The target is the CheB-type methylesterase domain of the protein-glutamate methylesterase/protein-glutamine glutaminase from Hydrogenovibrio crunogenus.

Target sequence: SKPSHKVIALGASTGGTEAIKEVLMRLPSTTPAIVITQHIPASFSLPFAQRMNSVSEMEVTQAEDRQPILAGHVYIAPGDKHLLVERTSSGYICRLNDGPPVNRHKPSVDVMFRTVVQSVGKNAVGVLLTGMGADGAKGMKELQEIGVPTIVQDEKTCVVWGMPGEAVKLGAADYVLPLGSIPEKILALIKK

Starting 72-residue minibinder: MVLTYQATPEQQAEIEALADKLGKEPGKDAIELEDIPEVIHILPDNRVVFEAIDDVEISLDEIIELMREAAQ

Co-folded model of the target and the binder:
Amino acid sequence: SKPSHKVIALGASTGGTEAIKEVLMRLPSTTPAIVITQHIPASFSLPFAQRMNSVSEMEVTQAEDRQPILAGHVYIAPGDKHLLVERTSSGYICRLNDGPPVNRHKPSVDVMFRTVVQSVGKNAVGVLLTGMGADGAKGMKELQEIGVPTIVQDEKTCVVWGMPGEAVKLGAADYVLPLGSIPEKILALIKK
Amino acid sequence: MVLTYQATPEQQAEIEALADKLGKEPGKDAIELEDIPEVIHILPDNRVVFEAIDDVEISLDEIIELMREAAQ
Repeated sequence: SKPSHKVIALGASTGGTEAIKEVLMRLPSTTPAIVITQHIPASFSLPFAQRMNSVSEMEVTQAEDRQPILAGHVYIAPGDKHLLVERTSSGYICRLNDGPPVNRHKPSVDVMFRTVVQSVGKNAVGVLLTGMGADGAKGMKELQEIGVPTIVQDEKTCVVWGMPGEAVKLGAADYVLPLGSIPEKILALIKK
Repeated sequence: MVLTYQATPEQQAEIEALADKLGKEPGKDAIELEDIPEVIHILPDNRVVFEAIDDVEISLDEIIELMREAAQ
């Protein structure tokens, strides 16, 4: 597999395990790398990654520290650490950070998104799906402010119109879409 | 798998009391059940959301019983 030039950064919480499944089921193995923070307990993140791998054409794994970020792969934050994206001379790598909870969460979507702003820049796409609370909304705004396309799940298809709703309140969403339309929009945006 | 239930006022009152015993704030904290791949979310609009990795058939009464067991 090749180092990924583009990175799709995706956050979710309440209802996110099923929302993420619906997105990943519709993406081909040729999709650029995806990094995911789902608010999920430590004991559940590996089984969740394994389940997503079984239904996806992409290779879905729980992220490891210093793991290269490769096209066609999905990296899911472990349930007890923040997932960061770091730029190197040869591409991007995952980093795991054992810092305190942010926005009451570890992993936190905002933590991941901020490192995508810093490390990936305009080569990112930001996605925020269903979830309780506001984690990820500020990070989505930061992504949008540097020219990254941003997608949020619409109210009608969300289990909880929290995180995407907060992003909309901040004016952080370029696209507000039903869940079923999000995979196609991702693919359209990564071709640009 | 995600299942959403509308709690009755009586059910909601018990669920909130159990969340409090577990040190969890409804509407902010998820209820994570130890050693099983399931999470319970208590929403402000009297909804309860059950989230599991595998497909299961479970009722709200069974979810409340899981919470009672966890709160012991």

The target site includes a loop running into a helix (T14 to E18), a largely hydrophobic patch (P41, F44, P47, F48) bordered by S43 and R51, and loops carrying R104, H105, M132, V159 and V160. All structures and binding effects here are computed, so experiments might show otherwise.

Each round makes substitutions in the working design, the best binder so far.

## Round 1

Binder I53, in a loop, rests against target F44, P47, F48 and R51. Does I53L compromise predicted binding?

No, it is a slight improvement and is carried forward. L53 keeps the hydrophobic contacts and its backbone hydrogen-bonds to target R51, which also gains a salt bridge with binder D54. Leucine branches farther from the backbone, which may let the loop settle better.

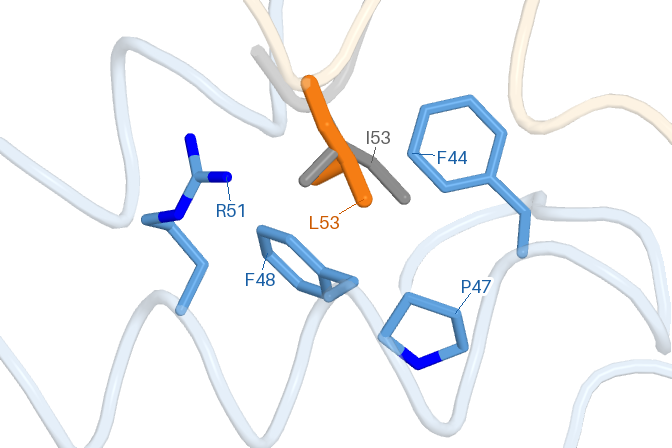
I53L beside target F44, P47, F48 and R51, with the old side chain gray, the new one orange and target residues blue. Dashes in these pictures mark polar contacts in a single prediction; the description keeps to bonds found in a majority of the models.

## Round 2

Binder G27 grazes target M132. On the third strand, binder R47 hydrogen-bonds to target V159's backbone, and binder V49 contacts target T14 and V159. Is predicted binding gained or reduced with G27Y/R47F/V49Y?

Greatly reduced, so the working design stands. The variant cannot be placed reliably on the target. Aromatic crowding and loss of the arginine's hydrogen bond are both plausible causes.

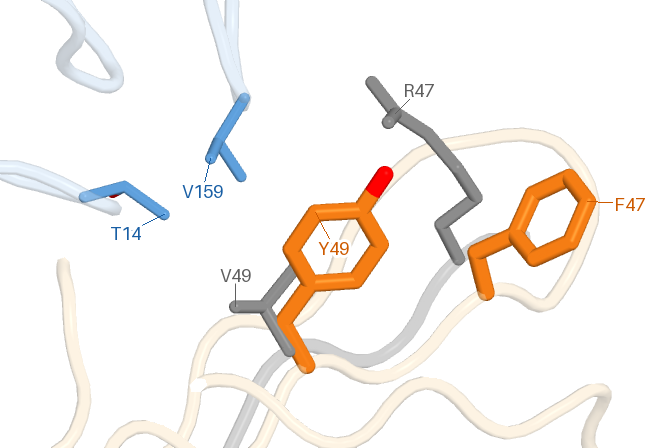
R47F/V49Y with target T14 and V159.

## Round 3

In the binder's long loop, K28 lies against target R104, E34 has no lasting target contact, and E38 brushes target F44. What is the expected affinity change for K28H/E34K/E38G?

An increase, and all three are carried forward. H28 contacts target R104 and H105 and hydrogen-bonds to R104's backbone, while binder E32 gains a hydrogen bond to target S43. Removing a positive charge beside arginine may help, as may glycine's flexibility, but neither effect is isolated.

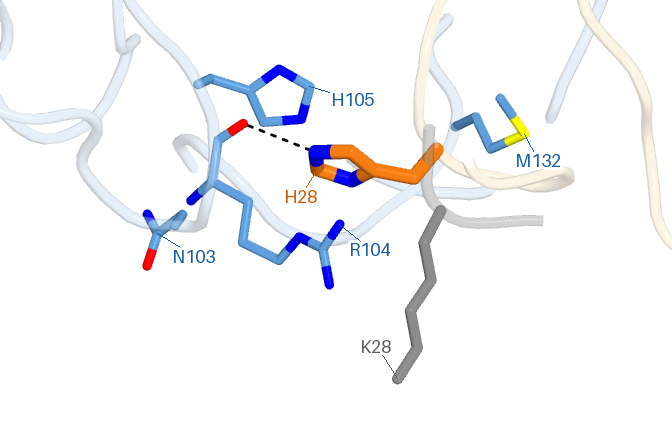
K28H with target N103, R104, H105 and M132.

## Round 4

Target R104 forms a salt bridge with binder E25 and a hydrogen bond with binder H28, while binder I42 grazes target M132. Does E25D/H28E/I42L compromise predicted binding?

Yes, and the variant is dropped. D25 and E28 both form salt bridges with target R104, but the histidine's hydrogen bond goes, as does the one from binder R47 to target V159. Extra charge pairing apparently cannot offset the losses.

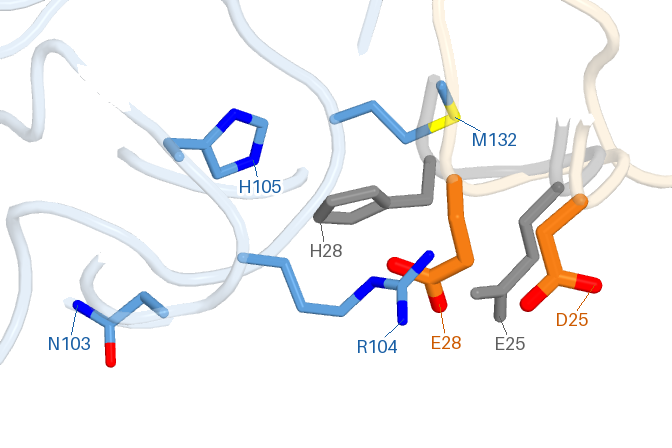
E25D/H28E near target R104 and H105.

## Round 5

Binder P9, in the first helix, makes no consistent target contact. Is predicted binding gained or reduced with P9D?

Neither; it is about the same, and P9 stays. D9 does not engage the target either, which probably explains the tolerance.

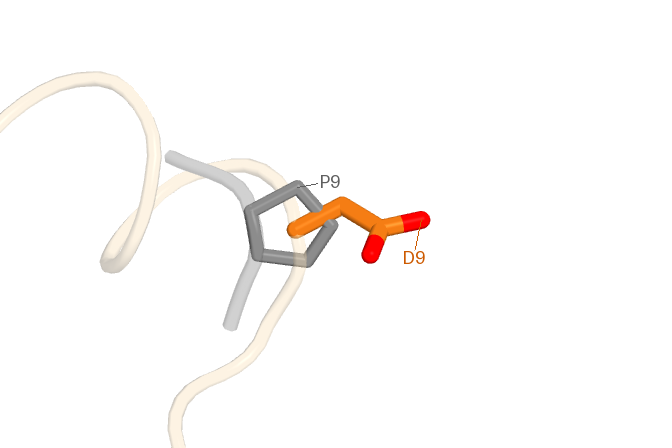
P9D, with no target residue close enough to draw.

## Round 6

Binder H28 contacts target R104 and H105, G38 skims target F44, and L53 now meets target T17, P47 and F48. What is the expected affinity change for H28K/G38T/L53I?

A decrease, so none is kept. K28 puts like charge near target R104, I53 resumes its original contacts, and binder E32 loses target S43 and F44. Repulsion or a stiffer loop could be responsible.

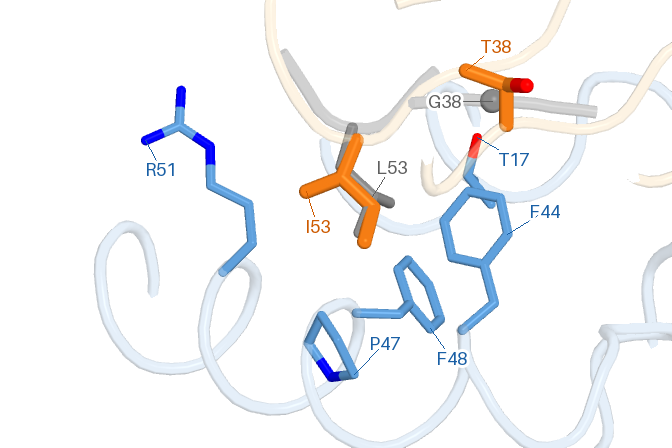
G38T/L53I with target T17, F44, P47, F48 and R51.

## Round 7

Binder V2, on the first strand, touches target E18 and V159, while binder E25 and H28 hold target R104. Does V2L/E25D/H28G compromise modelled binding?

Yes, and the working design stands. L2 trades target V159 for G15, D25 keeps the salt bridge, and G28 makes only glancing contact. Binder V49 also loses target T14 and V159, so poorer packing is a likely cause.

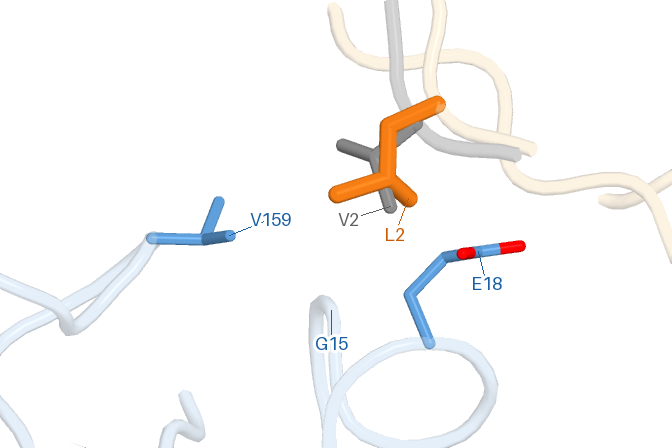
V2L with target G15, E18 and V159.

## Round 8

Binder M1 hydrogen-bonds through its backbone to target E18. Binder E32 bonds to target S43 and lies against target P41 and F44, the latter also brushed by binder I36. Is predicted binding gained or reduced with M1K/E32F/I36Q?

Reduced, and the set is discarded. K1 keeps the backbone bond, F32 retains only target P41, and Q36 has no lasting contact. Phenylalanine's inability to hydrogen-bond may matter, as may the loss of target R104 by binder E25 and H28.

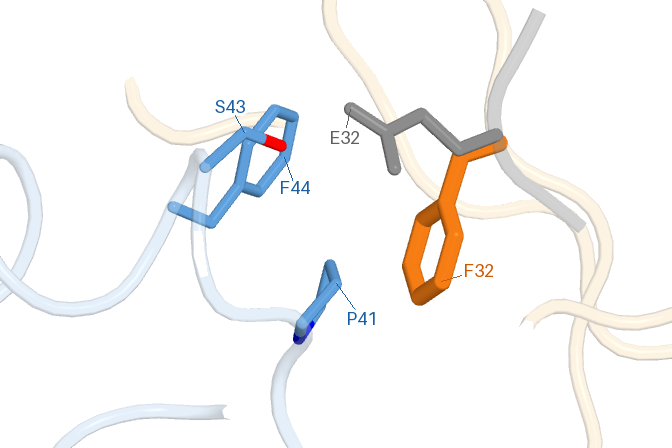
E32F with target P41, S43 and F44.

## Round 9

Binder H28 and E32 hydrogen-bond to target R104 and S43 respectively, and binder G38 skims target F44. What is the expected affinity change for H28G/E32V/G38N?

A decrease, so nothing carries forward. V32 still contacts target P41 and F44, and N38 remains marginal. Neither glycine nor valine can supply a side-chain hydrogen bond, which plausibly loosens the loop.

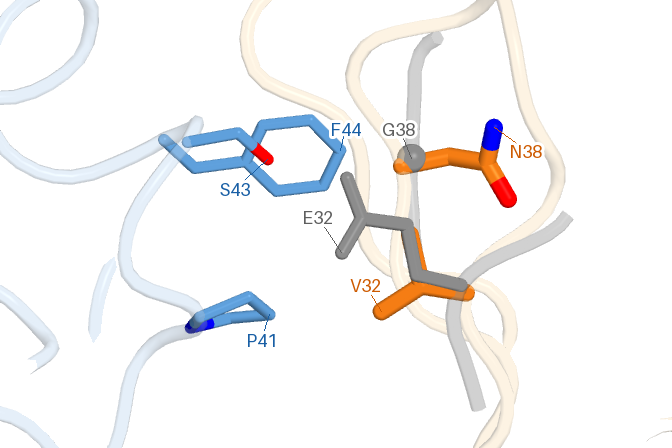
E32V/G38N with target P41, S43 and F44.

## Round 10

Binder G27 only just reaches target M132. Does G27L compromise predicted binding?

Probably, so glycine stays. Leucine makes no more of that contact, and binder H28 loses target H105 and its bond to target R104's backbone. A side chain here may disturb the loop's shape.

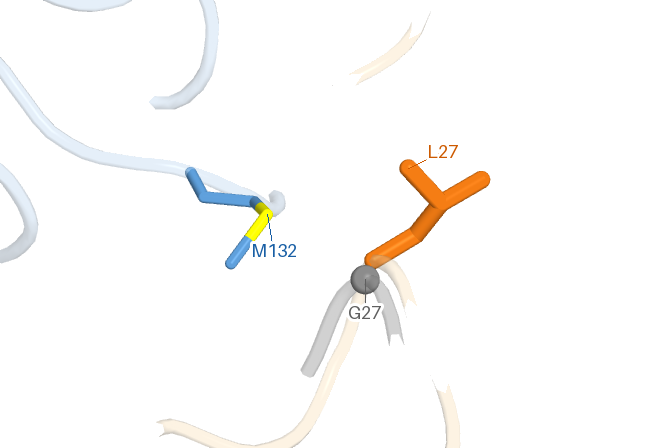
G27L beside target M132.

## Round 11

Binder H28 meets target R104 and H105, D35 has no stable target contact, and L53 meets target T17, P47 and F48. Is predicted binding gained or reduced with H28K/D35G/L53I?

Neither, roughly, and the working design stays. K28 rests against target R104, and I53 against target F48 and R51. Round 6 has the same reversions and fares worse, suggesting that G38T is costly there or that D35G compensates here.

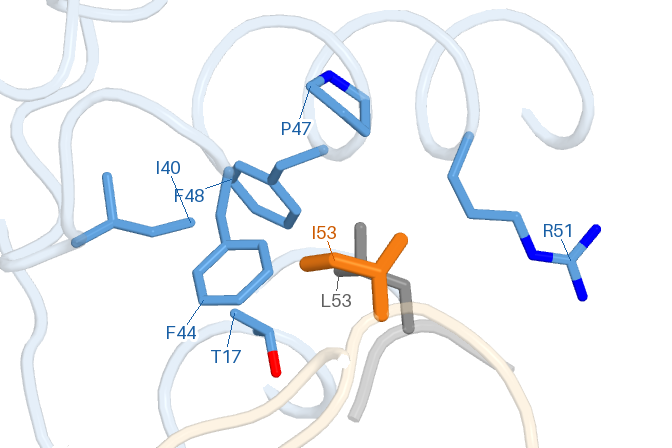
L53I with target T17, F44, P47, F48 and R51.

## Round 12

Binder E51, on the third strand, hydrogen-bonds to the backbone of target G15, G16 and T17 and to T17's side chain. Binder H28 holds target R104, and P37 grazes target F44. What is the expected affinity change for H28G/P37D/E51D?

A large decrease, and the variant is dropped. D51 keeps the same partners, D37 stays peripheral, and G28's backbone bonds to target H105. These contacts do not explain so large a loss, though the shorter aspartate might strain the fit.

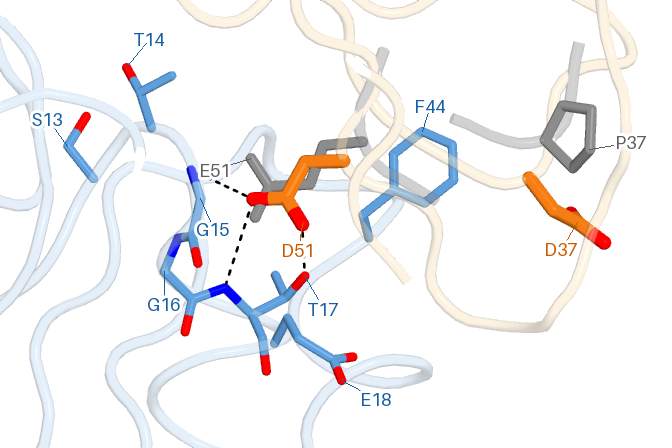
P37D/E51D with target G15, G16, T17 and F44.

## Round 13

Binder L53 sits against target T17, P47 and F48. Does L53F compromise predicted binding?

Yes, severely, so leucine stays. The ring reaches target I40 and F44 but leaves P47, and binder H41 loses its hydrogen bond to target T14. Although its chemistry suits the patch, phenylalanine seems bulky enough to shift the binder.

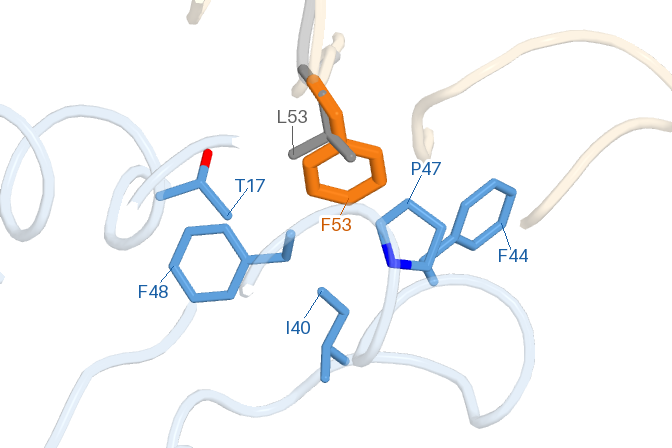
L53F with target T17, I40, F44, P47 and F48.

## Round 14

Binder E25 pairs with target R104, G27 grazes target M132, and L53 occupies the hydrophobic patch. Is modelled binding gained or reduced with E25D/G27A/L53F?

Greatly reduced, and none is kept. D25 loses the salt bridge, A27's backbone bonds to target H105, and F53 contacts target T17, I40 and F44. Given round 13, L53F alone could account for the loss.

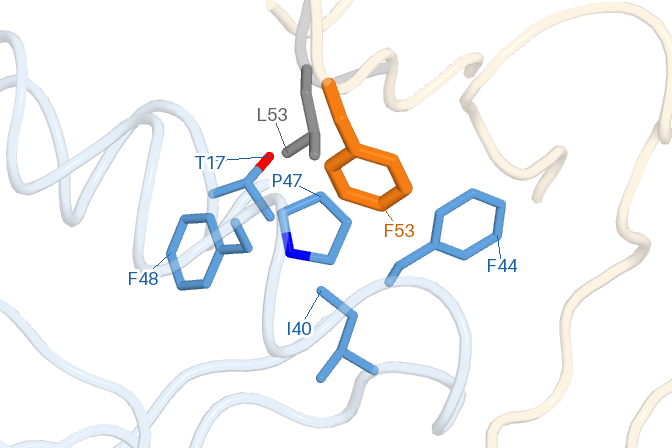
L53F among target T17, I40, F44, P47 and F48.

## Round 15

Binder M1 bonds to target E18, H28 to target R104, and E51 to the target backbone from G15 to T17. What is the expected affinity change for M1R/H28D/E51Y?

A large decrease, so the working design stands. No dependable bound arrangement emerges. A carboxylate suits the backbone NH groups at the start of a helix, and tyrosine probably cannot replace it, though the other substitutions may contribute.

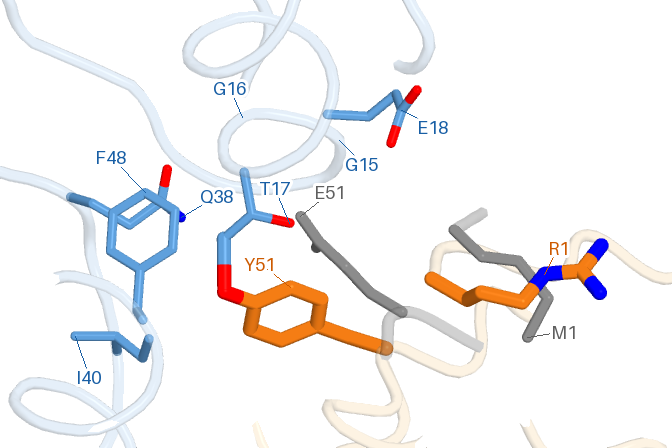
M1R/E51Y with target G15, G16, T17 and E18.

## Round 16

Binder V39, on the second strand, contacts target P41 and F44, while binder D20 and F50 have no lasting target contact. Does D20R/V39L/F50L compromise predicted binding?

No, it is an improvement, and all three are carried forward. L39 keeps the same partners, and R20 and L50 remain off the interface. Leucine may fill the patch better, but effects within the binder could also explain the gain.

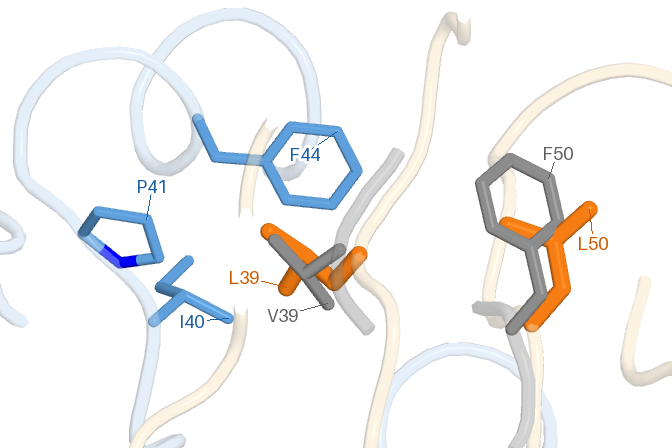
V39L/F50L with target I40, P41 and F44.

## Round 17

Binder G38 skims target F44, L39 covers target P41 and F44, and L53 now meets target F44, P47, F48 and R51. Is predicted binding gained or reduced with G38R/L39V/L53I?

Greatly reduced, and the set is discarded. R38 adds little contact. V39 and I53 keep the hydrophobic partners, but target R51 loses its hydrogen bond to the binder backbone and its salt bridge with binder D54. Losing both leucines and the flexible glycine may have a cumulative cost.

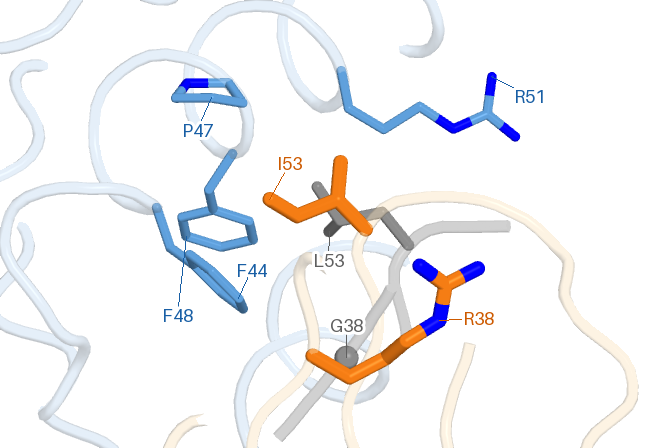
G38R/L53I with target F44, P47, F48 and R51.

## The resulting design

The best design overall comes from round 16 and carries D20R/K28H/E34K/E38G/V39L/F50L/I53L. It is predicted to bind far better than the start, with a confidently modelled interface.

Final sequence: MVLTYQATPEQQAEIEALARKLGKEPGHDAIELKDIPGLIHILPDNRVVLEALDDVEISLDEIIELMREAAQ

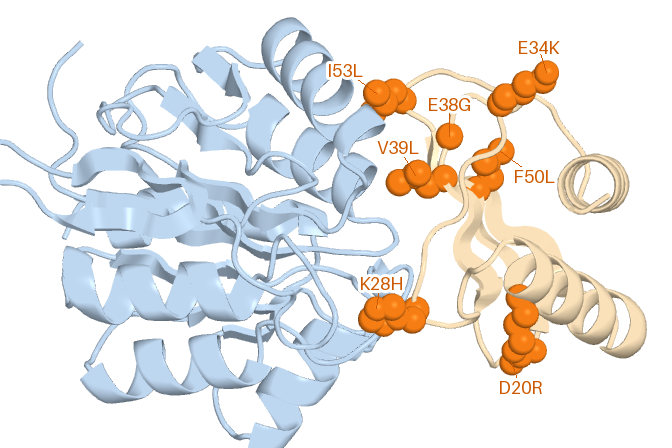
The final complex, with the target pale blue, the binder pale orange and side chains that differ from the start as orange spheres.

## What this target wants

The predictions favor a glutamate at binder position 51, facing the target backbone from G15 to T17, and medium-sized aliphatic side chains on the target's F44 patch. Leucine has a slight edge over isoleucine at 53, while support for leucine at 39 comes only from combined substitutions.

In the long loop, they favor glycine at binder positions 27 and 38, a hydrogen-bonding glutamate at 32 for target S43, and histidine at 28 for target R104 and H105, although lysine at 28 is tolerated in one combination. The favored design also retains binder V2, L43 and V49 against the target's M132, V159 and V160 surface, with polar links from binder H41, R47 and D54 to target T14, V159 and R51 respectively.

The clearest thing to avoid is phenylalanine at binder position 53. With less certainty about individual causes, the predictions also disfavor aspartate or tyrosine at 51, aromatics together at 27, 47 and 49, hydrophobic residues at 32, and glycine or an acid at 28.